User: The surface this nanobody covers is a patch of helices, with adjoining loops and a bit of strand, on a bacterial SCP2 sterol-binding domain-containing protein.

Target: MSEVSELFDQMASRFDADEWGGTEATMEFNITGDDGGTWTAHIEDGSLRVEEGPAEEPTMSLTCSAEDFVKIANGELNGVNAFMMGKLKIDGEMSLAMKLQTLLS

Starting nanobody: QVQLQESGGGLVQAGGSLRLSCAASGNLSGILLAGWYRQAPGKEREFVAGIDSDGDTYYADSVKGRFTISRDNAKNTVYLQMNSLKPEDTAVYYCAVYVLDEARGNRVRKYWGQGTQVTVSS

Modelled complex:
């Protein structure tokens, strides 16, 4: 199991319904590189569901290399810094991206 | 629409200091991030420094400890204080802002200034 897939498996245990309550989102993660892949996180009714594969109509899509994604999750690379450097590309609702750190770390 | 006007560039000797300013005007609602980028001849534009709406700051490794980004919300102006300048800092410096476009599904739009030249002589 790659470090990337492990982060997605752990995402549910980090989910805080109080922080995400009232949020409905479909967040597509396009992780590039050898350990990459595509995952979709669904947030609805105060719960989180993560599945492999793309979303039909994501509210937000994130593209990032596997290496940088792991560094962001580990705190070695700040997510806003990565975004401004172009290492982390966001399409859609940017407000969702600002909350993503709580799901990764 | 956001308009950005940079100022403060110029020629300075190595070890010197400059302060860049970026004045923003137009529809300033929804600004999430503001920052500075630079482009040296023959190189790609690179991130230098950023500041978010909460006032948190972000820096490229090459400028940490030498450059400081700040803002004055009353003047809608972002500053870059550049200390201990090196010839390698020579570039055109661009201000940028990232604006949340609520009418287009909360997508982020990026606006650029015209750029100001910074030249550091040895």

What is that surface like?

Reply: Numbering each chain sequentially, with no antibody scheme, the target's helices present hydrophobic Val80, Phe83, Met84, Met85, Met94 and Met98. Its polar Asn78, Asn81, Asp91 and Glu93 lie alongside. All structures and binding changes here are computed predictions, not measurements.

User: Each variant is compared with the best design so far, the incumbent. Does L33V+L100E+V108T gain or lose affinity?

Reply: It is predicted to lose a great deal, with no reliable bound arrangement. In the starting binder, CDR1 Leu33 rests against the target's Val80, Phe83 and Met84, while in CDR3 Leu100 grazes target Met94 and Val108 lies against it. Adding charge and polarity beside a methionine may be costly, but no single mutation can be blamed.

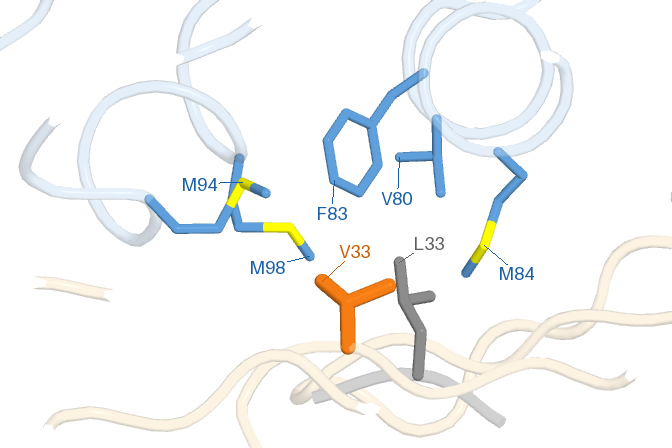
L33V is shown near target Val80, Phe83, Met84, Met94 and Met98, with the old side chain gray, the new one orange and target residues blue. Only one of the repeated predictions is pictured each time, with dashes for its possible hydrogen bonds; some don't hold up in repeat predictions, and the text doesn't count them.

User: Good or bad for binding: Y58W?

Reply: Bad, by prediction. The binder's Tyr58, in CDR2, lies against target Asn78 and Val80, and tryptophan also reaches Asn81. However, binder Tyr59 loses its backbone hydrogen bond to that Asn81, and binder Tyr98 loses target Met84. The larger ring may nudge its neighbors out of place.

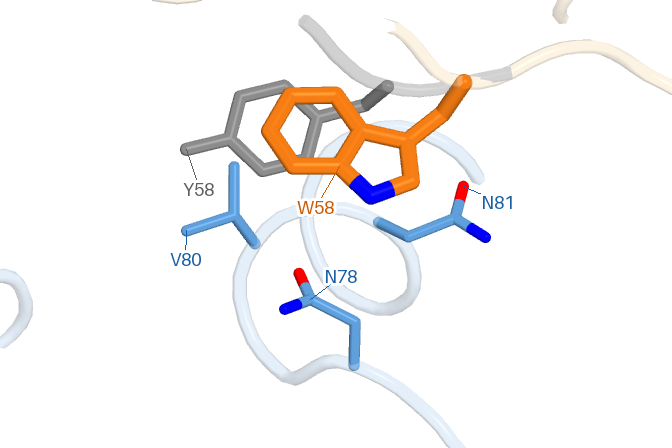
Y58W is shown with target Asn78, Val80 and Asn81.

User: How should L32F rank against the incumbent?

Reply: Above it in predicted binding, so it becomes the incumbent. Leucine at this CDR1 position contacts target Met94, whereas phenylalanine spans Met94 and Met98. The binder's Leu100 also settles against Met94. Flexible methionines fit well around aromatic rings, which probably explains the gain.

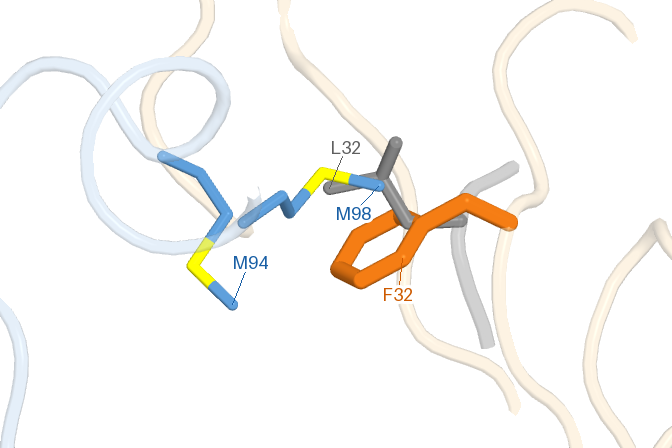
L32F is shown with target Met94 and Met98.

User: Does Y58A undermine what the incumbent does well?

Reply: Yes, severely, in the prediction. Binder Tyr58 now covers target Asn78, Val80 and Asn81, and alanine keeps only Asn81. Binder Val108 picks up target Phe83, but in this setting that apparently cannot make up for the missing ring.

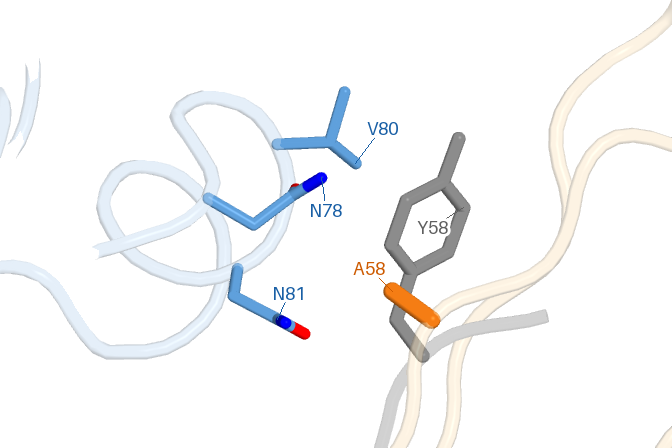
Y58A is shown with target Asn78, Val80 and Asn81.

User: Does F32Y gain or lose affinity?

Reply: It is expected to lose affinity. Tyrosine still reaches the target's Met94 and Met98, but binder Leu33 loses target Val80, and binder Tyr59 loses its bond to target Asn81. The added hydroxyl may be awkward to accommodate on this greasy surface.

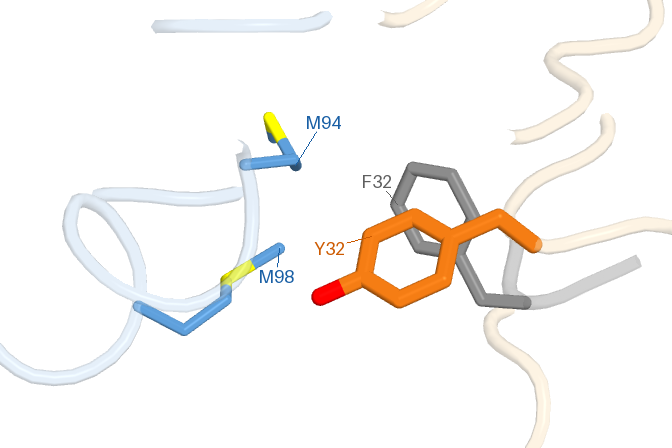
F32Y is shown with target Met94 and Met98.

User: Is Y58R good or bad for binding?

Reply: The prediction is bad. Like the tyrosine, arginine contacts target Val80 and Asn81. It gives up Asn78, reaches Met84 and hydrogen-bonds to Asn81, while binder Tyr59 loses its own bond there. A flexible, charged chain may be a poor substitute for the ring on this uncharged patch.

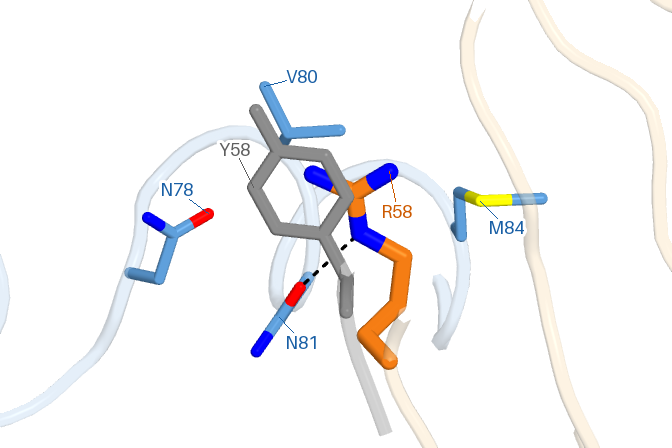
Y58R is shown with target Asn78, Val80, Asn81 and Met84.

User: Where does Y98L rank?

Reply: Far below the incumbent in modelled binding. The binder's Tyr98, in CDR3, sits against target Phe83 and Met84, and leucine yields no trustworthy complex. Hydrophobicity alone seems insufficient here, and the broad aromatic side chain probably matters.

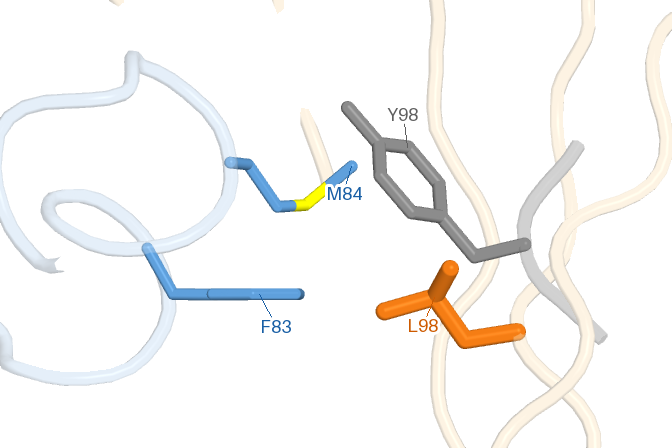
Y98L is shown with target Phe83 and Met84.

User: Does L33A undermine the incumbent?

Reply: No, it is predicted to keep pace, and the incumbent stays. Leucine contacts target Val80, Phe83 and Met84, while alanine only brushes Val80 and Met84. Binder Phe32 and Val108 take up target Phe83, and binder Tyr58 hydrogen-bonds to target Asn78. Those gains appear to offset the losses, which include binder Tyr37's packing against target Met84 and binder Tyr59's bond to target Asn81.

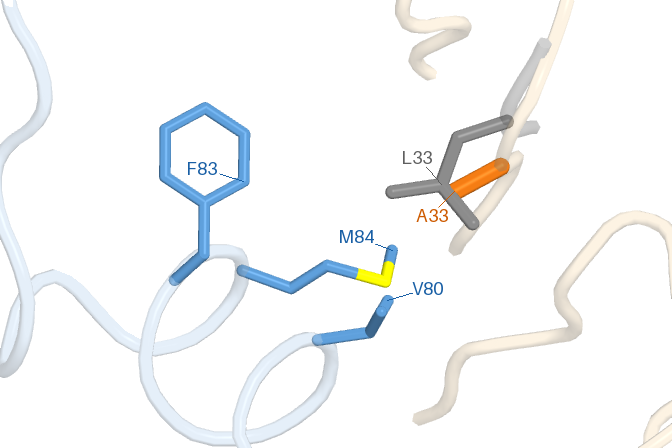
L33A is shown with target Val80, Phe83 and Met84.

User: Does G50Y+Y58R+Y59S gain or lose affinity?

Reply: It suffers a large predicted loss, with no dependable binding geometry. In the incumbent's CDR2, Gly50 skims target Met84, Tyr58 covers target Asn78, Val80 and Asn81, and Tyr59's backbone bonds to that Asn81. Y58R is unfavorable alone, but this variant cannot separate the mutations' effects.

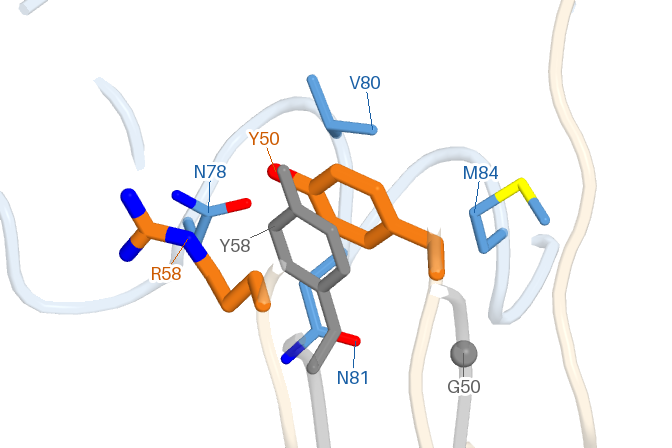
Y58R and G50Y are shown with target Asn78, Val80, Asn81 and Met84.

User: Good or bad: Y58F+N106V+R107Q?

Reply: Very bad for computed binding. Phenylalanine keeps the tyrosine's contacts, though binder Tyr59's bond to target Asn81 goes. In CDR3, Val106 retains the backbone hydrogen bond to target Met94 and adds contact with Glu93. Gln107 loses the arginine's salt bridge to target Asp91 and hardly reaches Gly92, which the arginine lies against. The lost charge pair is a plausible cause, but it is not isolated.

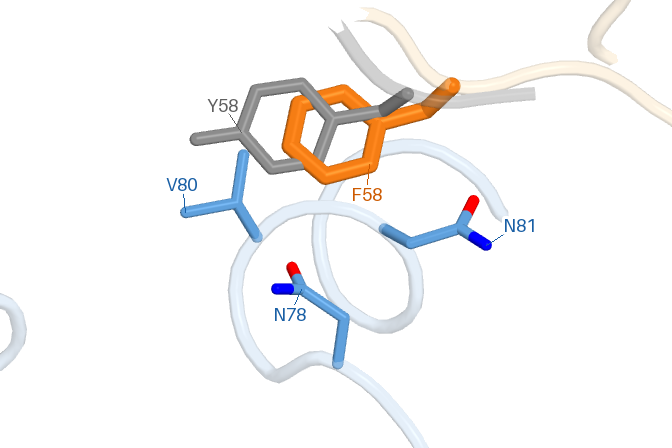
Y58F is shown with target Asn78, Val80 and Asn81.

User: How does G50Y rank on its own?

Reply: Far below the incumbent, by prediction, and without a credible complex. Binder Gly50 only just meets target Met84, and a tyrosine ring probably has no room there. This mutation alone could account for the result with G50Y+Y58R+Y59S.

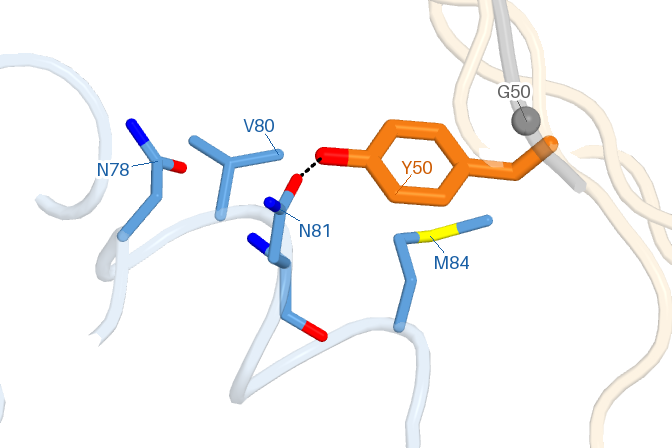
G50Y is shown with target Asn78, Val80, Asn81 and Met84.

User: Does V108A undermine the incumbent?

Reply: No, it is predicted to build on it, and becomes the incumbent, carrying L32F along. Valine and alanine both contact target Met94, so the contacts do not explain the gain. Perhaps the smaller side chain lets CDR3 sit more comfortably.

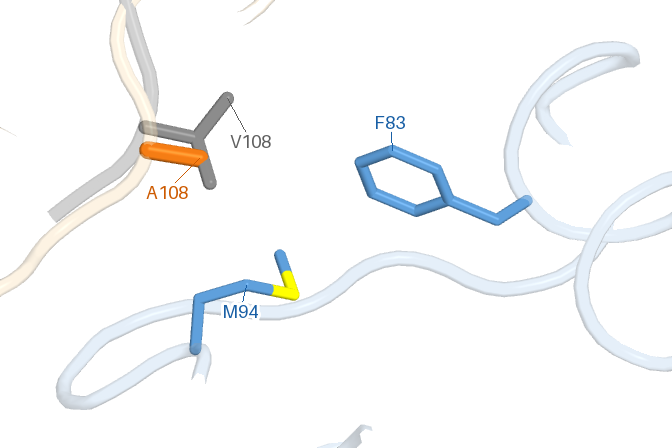
V108A is shown with target Phe83 and Met94.

User: Does G30N+L33A+Y58A gain or lose affinity?

Reply: It gains predicted affinity, and all these mutations join the incumbent. Binder position 30, in CDR1, has no consistent target contact before or after. Ala33 keeps only target Met84, and Ala58 only target Asn81. Meanwhile binder Phe32 spreads onto target Val80 and Phe83, and binder Asp52 hydrogen-bonds to target Asn78. Binder Tyr37's packing against target Met84 and binder Tyr59's bond to target Asn81 are lost.

Tested singly, before V108A, L33A is neutral and Y58A very unfavorable. Trimming both may let neighboring residues approach the target, though G30N and the V108A background could also contribute.

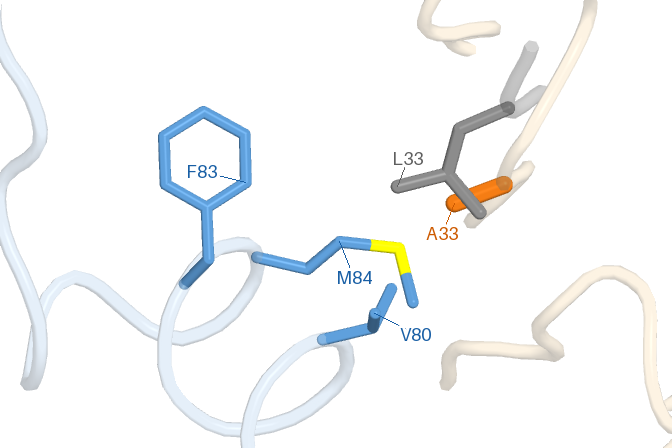
L33A is shown with target Val80, Phe83 and Met84.

User: Good or bad for binding: F32W?

Reply: Very bad, as modelled. Tryptophan meets the same target residues as phenylalanine, namely Val80, Phe83, Met94 and Met98, but binder Ala108 loses its contact with Phe83. That hardly explains so large a drop. Taken with F32Y, it suggests a site suited to phenylalanine's size and lack of polar groups.

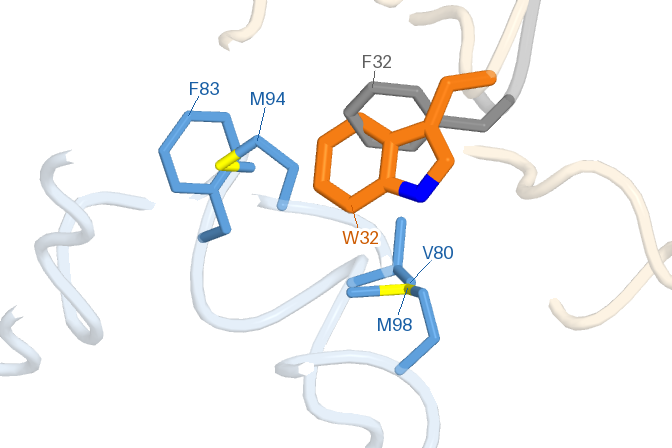
F32W is shown with target Val80, Phe83, Met94 and Met98.

User: How should D56N rank?

Reply: About level in predicted binding, so the incumbent stays. The binder's Asp56, in CDR2, hydrogen-bonds to target Asn78 and, through its backbone, to Asn81. Asparagine keeps the backbone bond and simply rests against Asn78, so the charge and side-chain bond appear dispensable.

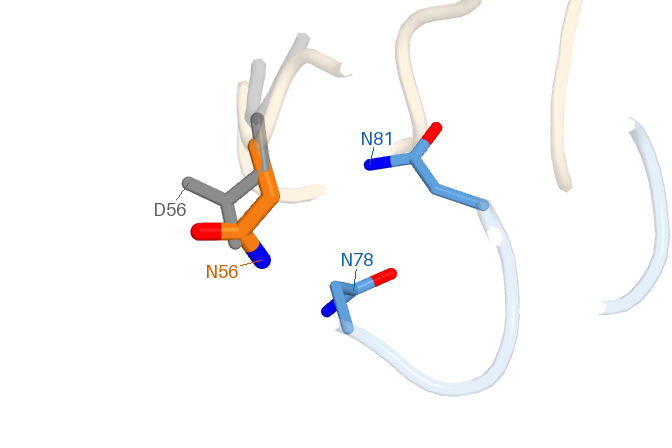
D56N is shown with target Asn78 and Asn81.

User: Does Y98P undermine the incumbent?

Reply: Yes, predicted binding falls sharply. Proline still touches target Phe83 and Met84, binder Ile51 gains a backbone bond to target Asn81, and binder Lys110 reaches target Met84. But the binder's Phe32, Leu100 and Asn106 lose, respectively, contact with target Phe83, contact with Met98 and the backbone bond to Met94. As with leucine, removing the aromatic ring seems costly, and proline may also distort CDR3.

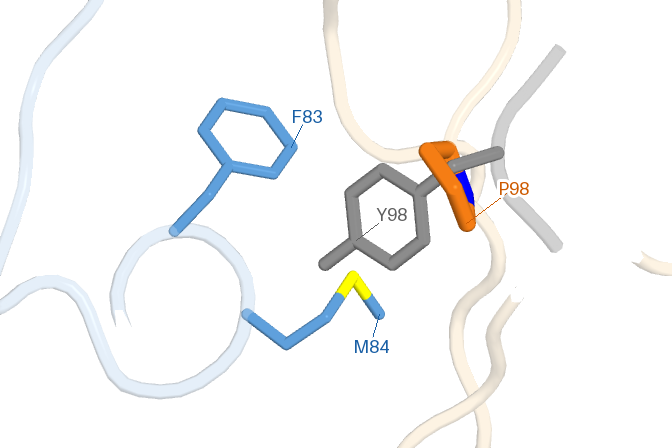
Y98P is shown with target Phe83 and Met84.

User: Which design is best overall?

Reply: The one carrying G30N+L32F+L33A+Y58A+V108A, whose predicted binding is far better than the start's, with a confidently modelled interface.

Final nanobody: QVQLQESGGGLVQAGGSLRLSCAASGNLSNIFAAGWYRQAPGKEREFVAGIDSDGDTAYADSVKGRFTISRDNAKNTVYLQMNSLKPEDTAVYYCAVYVLDEARGNRARKYWGQGTQVTVSS

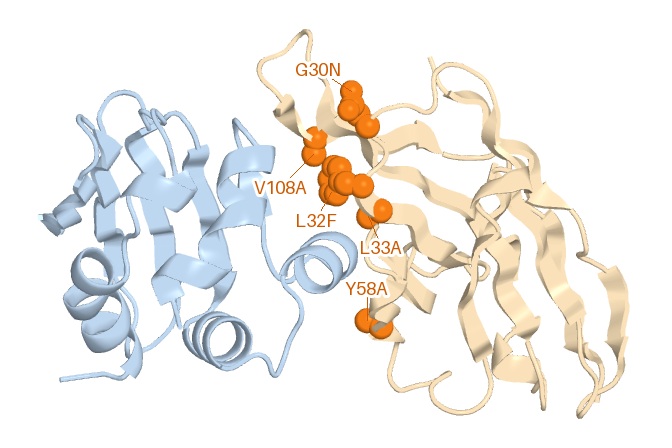
The whole final complex is shown with the target pale blue, the binder pale orange and the side chains that differ from the start as orange spheres.

User: What does this target want from a binder?

Reply: The predictions favor aromatic rings of the right size against its hydrophobic helices. Binder Phe32 spans target Val80, Phe83, Met94 and Met98, and binder Tyr98 covers target Phe83 and Met84. The binder's Leu100 and Ala108 add nonpolar contact at target Met94. In the framework, never varied here, Phe47 covers target Met84 and Met85, and Tyr37 bonds to that Met84's backbone.

Polar partners line the edges. Binder Asp52 and Asp56 bond to target Asn78, binder Arg107 pairs with target Asp91, and binder Asn106 meets target Met94 backbone to backbone. These are less firmly established as requirements, and asparagine serves about as well at 56.

Small side chains are favored at binder positions 50 and 108, and alanine at 33 and 58 helps only as part of the final combination. The predictions argue against tyrosine or tryptophan at 32, leucine or proline at 98, a bulky ring at 50, and swapping Tyr58 on its own for tryptophan, arginine or alanine.